The target is a DUF2487 family protein from Brevibacillus.

Target sequence: MQWNVEELQGFEAVRPYYDSAILPHYIFDKKLSIATNATRMGYLSSLAMAVEQRLKGRIVLFPLMYQIKEDAAGPNEIQLPNEFDYHFILRFSGIDVHLPQYQDVDTHVEFLTISDEDLESEIRFQITCDVLYQEILQIWQKHKR

Starting minibinder sequence: SNFDNLSVDEKIEYARTTARLLLERVSDPKIRKIIIFQANVVIKHVENGEEFSIVDKVFISLHKALQ

The predicted pose of the binder on its target:
């Protein structure tokens, strides 16, 4: 389910069928140019959208979330909506991201890590999409309810 | 896991062997270039001590699956 008004208007009626979320999460790096940050943000959002289109059910795609990386700050902490049994956090490698100290033990949180080399071509975009799609299916099969 | 305990040189050879096994099975020139590129990406991440992506991990996992 895409994060738009038209699809989400009917969400409460179908809520029991949507136990998973994709959470694209970007750490804005002040050491990178604005153009580089924007390209990486756009890629992450497009990749998450393509993965949701292939899954077509059970999953809600959230809008891209972002934080500003601070040089002196501790680990970057992600806040979860906690509305779902599965939270798939889609993020770039190289920057540590952590969960809050106290989280629901019945919630599965999976970090799906991509790298800048995945931006090299349309073919690599499709491979990355395929790998993410298959990983989500394997996680669901491993943790059947 | 087995891979994580390897030396840098052993990890590089592991990636090269994975590429060789895949190239034995693939004739399409476009796909062969992708295999070589991905092996070089894994090698770069090993040499630089960089975090592996999910695509890197899938490539590494193919070593055992193809033997």
């Amino acid at each position: 389910m895409q994060w738009n008004v038209e699809e989400l208007q009917g969400f409460e009626a179908v809520r029991p069928y949507y136990d998973s979320a994709i959470l694209p999460h970007y750490i804005f790096d002040k050491k990178l140019s604005i153009a580089t940050n924007a390209t990486r943000m756009g890629y992450l959002s497009s990749l998450a959208m393509a993965v949701e289109q292939r899954l077509k059910g059970r999953i809600v795609l959230f809008p891209l979330m972002y934080q500003i990386k601070e040089d002196a700050a501790g680990p970057n902490e992600i806040q979860l909506p906690n509305e779902f049994d599965y939270h798939f956090i889609l993020r770039f490698s190289g920057i540590d991201v952590h969960l809050p100290q106290y989280q629901d033990v019945d919630t599965h949180v999976e970090f799906l890590t991509i790298s800048d080399e995945d931006l090299e071509s349309e073919i690599r975009f499709q491979i990355t999409c395929d790998v993410l799609y298959q990983e989500i299916l394997q996680i669901w099969q491993k943790h059947k309810r | 896991s087995n891979f994580d305990n390897l030396s840098v040189d052993e990890k590089i050879e592991y990636a090269r062997t994975t590429a060789r096994l895949l190239l034995e099975r693939v004739s399409d020139p476009k796909i062969r270039k992708i295999i070589i590129f991905q092996a070089n990406v894994v090698i770069k991440h090993v040499e630089n001590g960089e975090e592996f992506s999910i695509v890197d991990k899938v490539f590494i996992s193919l070593h055992k699956a193809l033997q």

All structures and binding effects described here are computed predictions, not measurements.

What happens when the starting binder takes T17V in helix 1 and E50Q in a loop?

Result: The variant is predicted to bind much more weakly. Neither position touches the target steadily before or after, so the contacts do not explain the loss.

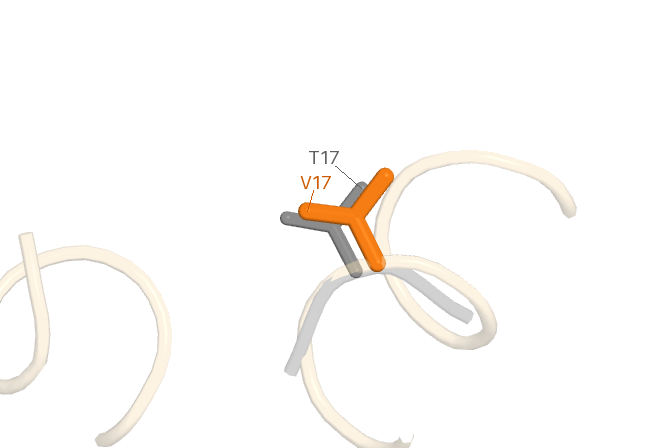
Binder substitution T17V, with no target residue close enough to draw; close-ups show the old side chain in gray, the new in orange and target residues in blue. Only one of the repeated predictions is pictured each time, with dashes for its possible hydrogen bonds; the text counts only contacts that most of the models share.

How does S53T, in the binder's loop before helix 3, compare with the starting design?

Result: Predicted binding is greatly reduced. Serine rests against target I114, and threonine also reaches S115. Helix 2 rearranges its contacts: binder K30 meets target I123 and binder F37 trades target E120 for E117 and D118, while binder I34 loses target I127 and binder H45 loses its hydrogen bond to target E117. The extra methyl may disturb how the binder sits.

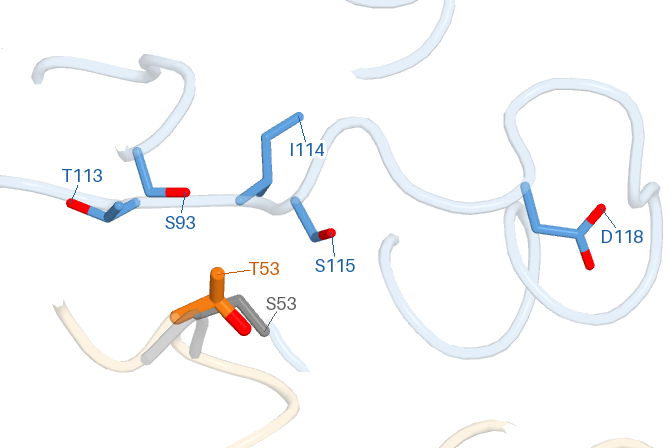
S53T beside target T113, I114 and S115.

What comes of pairing A19K in binder helix 1 with K30I in helix 2?

Result: The pair is computed to be favorable, and this variant becomes the parent. Neither position has a steady target contact in either design. The benefit may arise within the binder, and it cannot be assigned to one substitution.

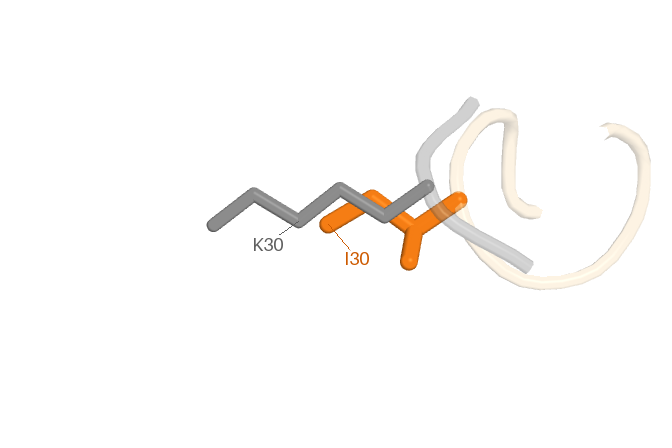
K30I, with no target residue near enough to show.

How does this parent respond to K44L in helix 2 with I54V in helix 3?

Result: The variant is expected to be a far weaker binder, and its placement on the target is uncertain. In the parent, K44 forms a salt bridge with target E117, which leucine cannot make. Binder I54 hydrogen-bonds backbone to backbone with target T113 and nestles against V131, L132 and E135. Either change could be responsible.

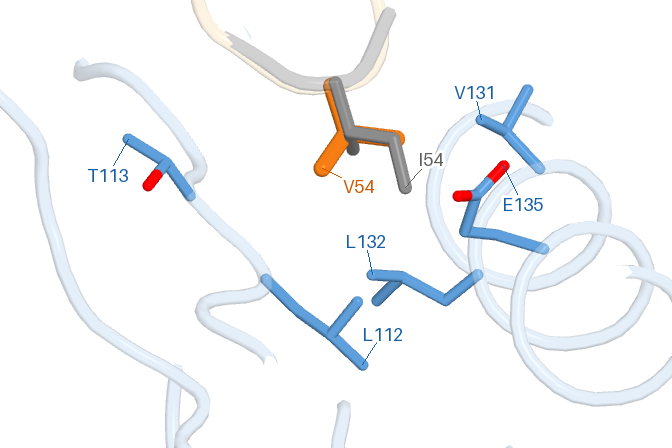
I54V overlaid on the parent's pose, near target T113, V131, L132 and E135.

What does V58A do in binder helix 3?

Result: It is computed to be strongly unfavorable, and no reliable complex emerges. The parent's valine lies against target V131. Alanine is probably too short to maintain that hydrophobic contact.

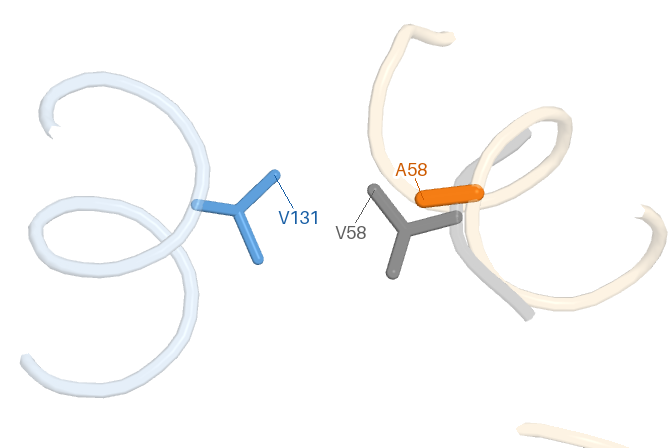
V58A overlaid on the parent's pose, facing target V131.

How does S53T fare in a parent carrying A19K and K30I?

Result: It is far inferior by the score. Threonine touches target T113 and S115 as well as I114, serine's partner. Touching more residues has failed to help in both backgrounds, suggesting that a branched side chain fits this loop position poorly.

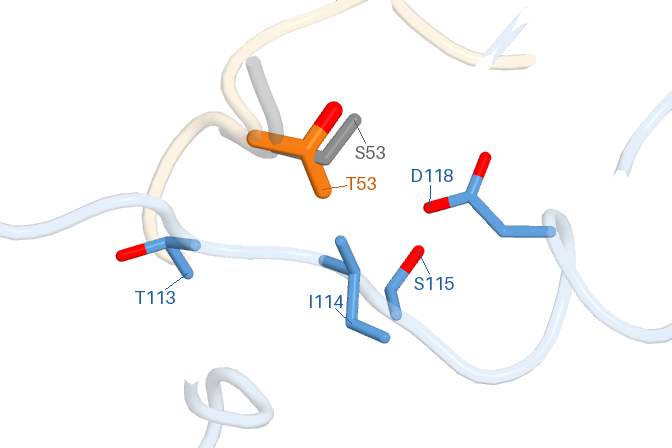
S53T with target T113, I114, S115 and D118.

What if E51D shortens the acidic side chain in the same binder loop?

Result: Predicted binding falls sharply, with no dependable binding geometry. Glutamate forms a salt bridge with target R91, touches S93 and hydrogen-bonds to the backbone of G94. Aspartate keeps the charge but is one methylene shorter, so reach appears to matter.

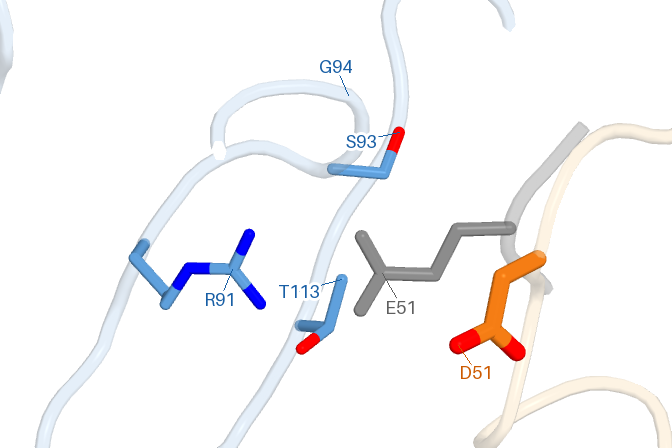
E51D overlaid on the parent's pose, near target R91, S93 and G94.

What follows from Q38I in binder helix 2?

Result: The variant is predicted to bind far more weakly. Glutamine hydrogen-bonds to target R124, whereas isoleucine only grazes R124 and I127. Binder E50 also comes close to target E117, another negative charge. Losing the hydrogen bond is a plausible cause.

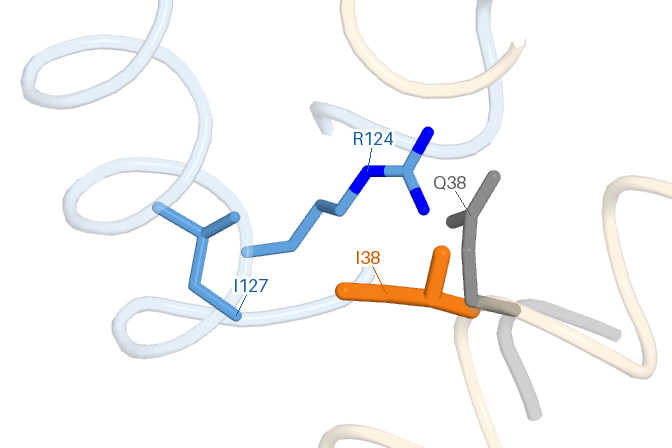
Q38I beside target R124 and I127.

How do the binder substitutions Q38S and E51L behave together?

Result: They are computed to be highly unfavorable, leaving the binder's position unresolved. Serine may be too short for glutamine's hydrogen bond to target R124, and leucine cannot reproduce glutamate's polar bonds to target R91 and G94. Their separate effects are unknown.

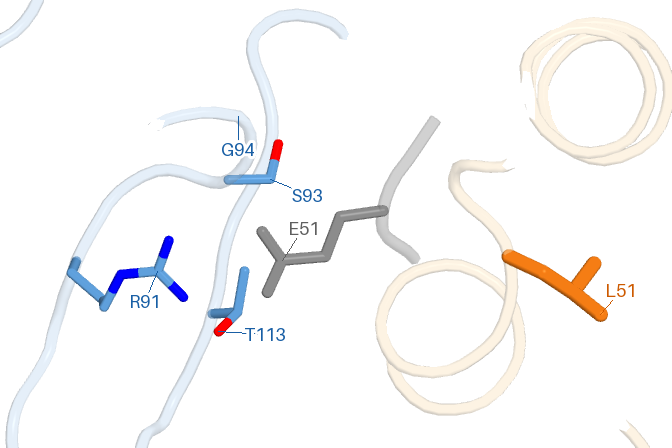
E51L overlaid on the parent's pose, near target R91, S93 and G94.

What happens when I34Q puts a polar side chain in binder helix 2?

Result: The variant is predicted to bind more tightly and becomes the new parent. Glutamine retains isoleucine's contacts with target I123 and I127 and adds a hydrogen bond to R124. Its methylenes can plausibly cover the hydrophobic patch while its amide meets the arginine. The gain comes even though binder E50 now lies near the similarly charged target E117.

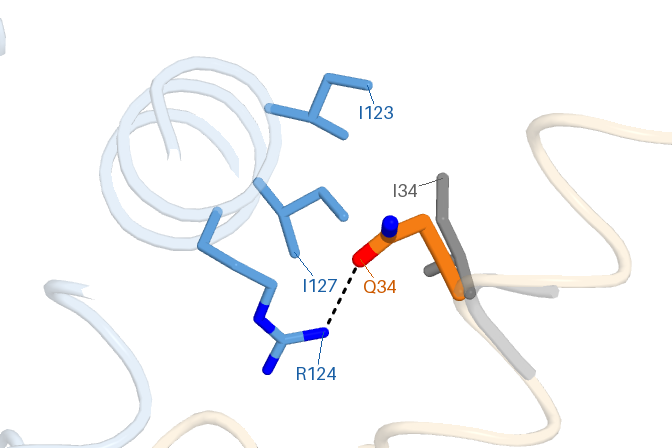
I34Q with target I123, R124 and I127.

What does binder I54V do on its own?

Result: Predicted binding is essentially unchanged, and the parent is kept. Valine preserves the backbone hydrogen bond to target T113 and the contacts with V131, L132 and E135, and also lies against L112 and T113. This points to K44L as the likelier problem in the earlier pair, although the parent differed and K44L is not tested alone.

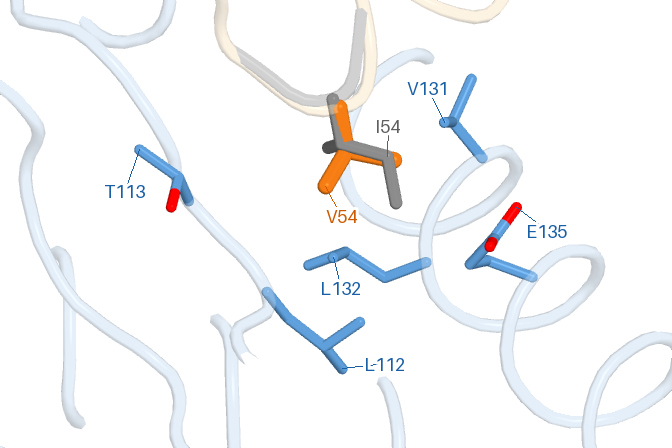
I54V among target L112, T113, V131, L132 and E135.

And if I54V is combined with V58A in the same binder helix?

Result: The variant is expected to be a much weaker binder, and it cannot be placed reliably. Both substitutions shrink side chains that meet target V131. Since I54V alone is tolerated in this parent and V58A alone was costly in the previous one, alanine is the probable cause.

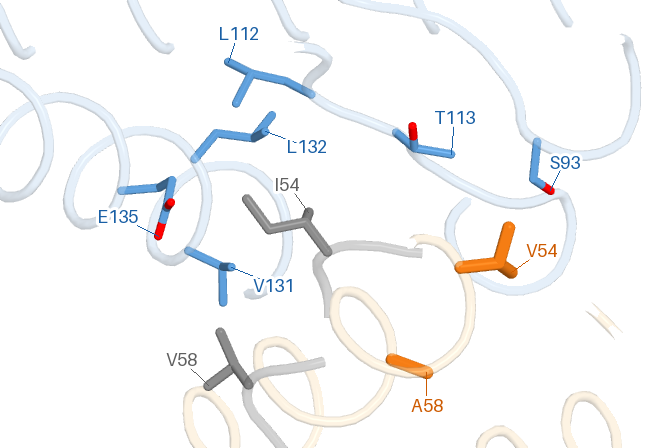
I54V and V58A overlaid on the parent's pose, near target T113, V131, L132 and E135.

What is the effect of F52P in the binder's loop?

Result: It is inferior by the score. Both phenylalanine and proline merely brush target T113. Elsewhere, binder V55 gains contact with target D118, while binder F37 and E50 draw away from target E117. Proline's constrained backbone may reshape the loop and so alter the fit.

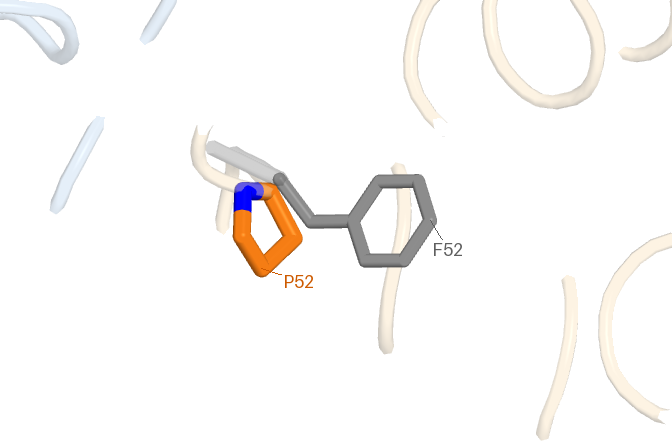
F52P, with no target residue within drawing distance.

What does E50Q, in that loop, do by itself?

Result: Predicted binding is about the same, so the parent stays. Binder E50 sits near target E117, while glutamine has no steady partner, and removing the like-charge pairing brings no clear benefit. This casts suspicion on T17V in the first variant, though the backgrounds differ.

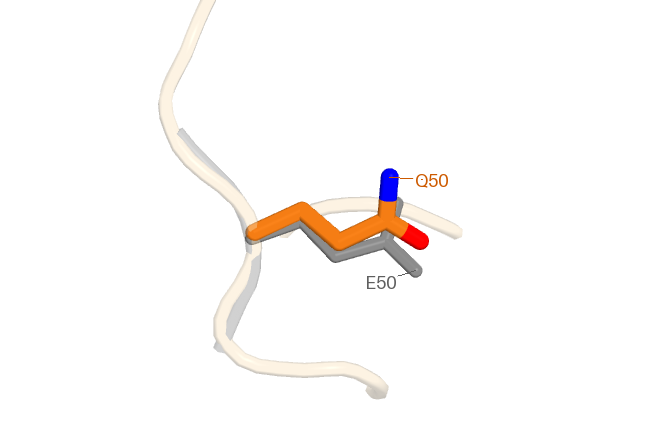
E50Q, with no target residue close enough to appear.

How does E51N, a neutral amide in the binder's loop, compare with the parent?

Result: The variant is predicted to bind much more weakly. Asparagine only skims target S93, and the salt bridge to R91 and hydrogen bond to G94 are gone. The binder shifts, and its E50 leaves target E117. Glutamate's length and charge together seem to anchor this loop.

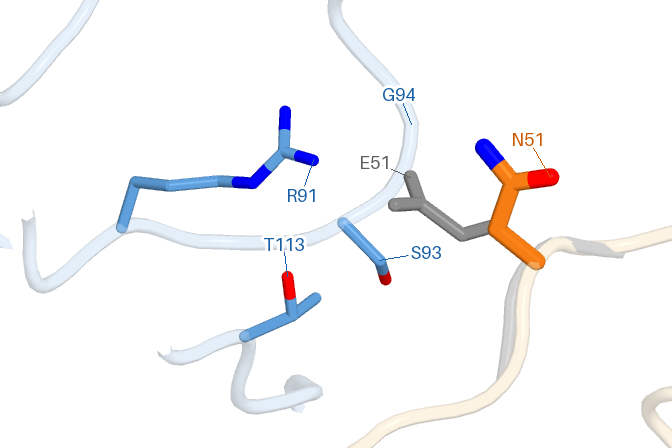
E51N near target R91, S93 and G94.

What comes of F37Y in binder helix 2 together with E51R in the loop?

Result: Predicted binding is severely reduced, with no trustworthy arrangement of the complex. Binder F37 lies against target E117, E120 and R124, and tyrosine adds a hydroxyl to that ring. Arginine replaces the acidic partner of target R91 with a like charge. Given the other results at position 51, E51R could suffice, but the effect of F37Y is not isolated.

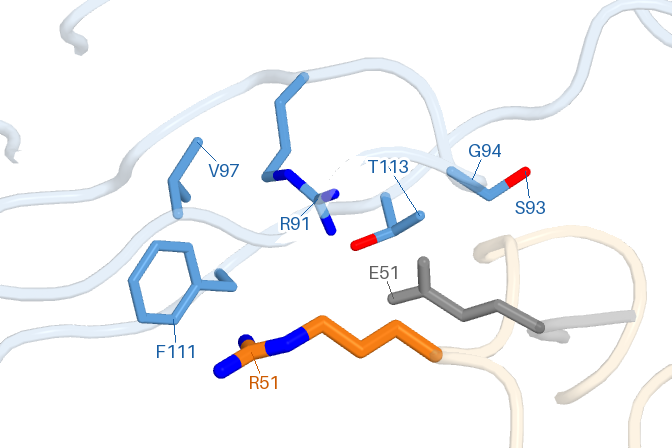
E51R overlaid on the parent's pose, near target R91, S93, G94 and T113.

The best design carries A19K, K30I and I34Q. It is expected to be a far stronger binder than the starting design, and its interface is modelled with confidence.

Final sequence: SNFDNLSVDEKIEYARTTKRLLLERVSDPIIRKQIIFQANVVIKHVENGEEFSIVDKVFISLHKALQ

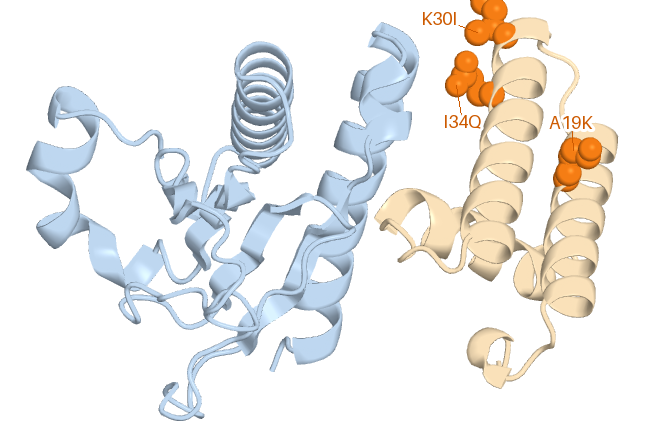
The final complex, with the target in pale blue, the binder in pale orange and side chains that differ from the start as orange spheres.

Along binder helix 2, the predictions favor glutamines at 34 and 38 for hydrogen bonding to target R124, with Q34 also covering target I123 and I127. Binder F37, V41, K44 and H45 gather around target E117, where the lysine's salt bridge looks worth preserving. Away from the interface, K19 and I30 are favored as a pair.

In the binder's loop, the predictions favor glutamate at 51, long and acidic enough to engage target R91 and G94, and a small serine at 53 against target I114. Position 50 accepts glutamate or glutamine. In helix 3, they favor hydrophobic side chains around target V131: isoleucine or valine at 54, whose backbone bonds to target T113, and the valines at 55 and 58. They weigh against shortening, neutralizing or reversing the charge of binder E51, and against isoleucine at 38, proline at 52, threonine at 53 and alanine at 58.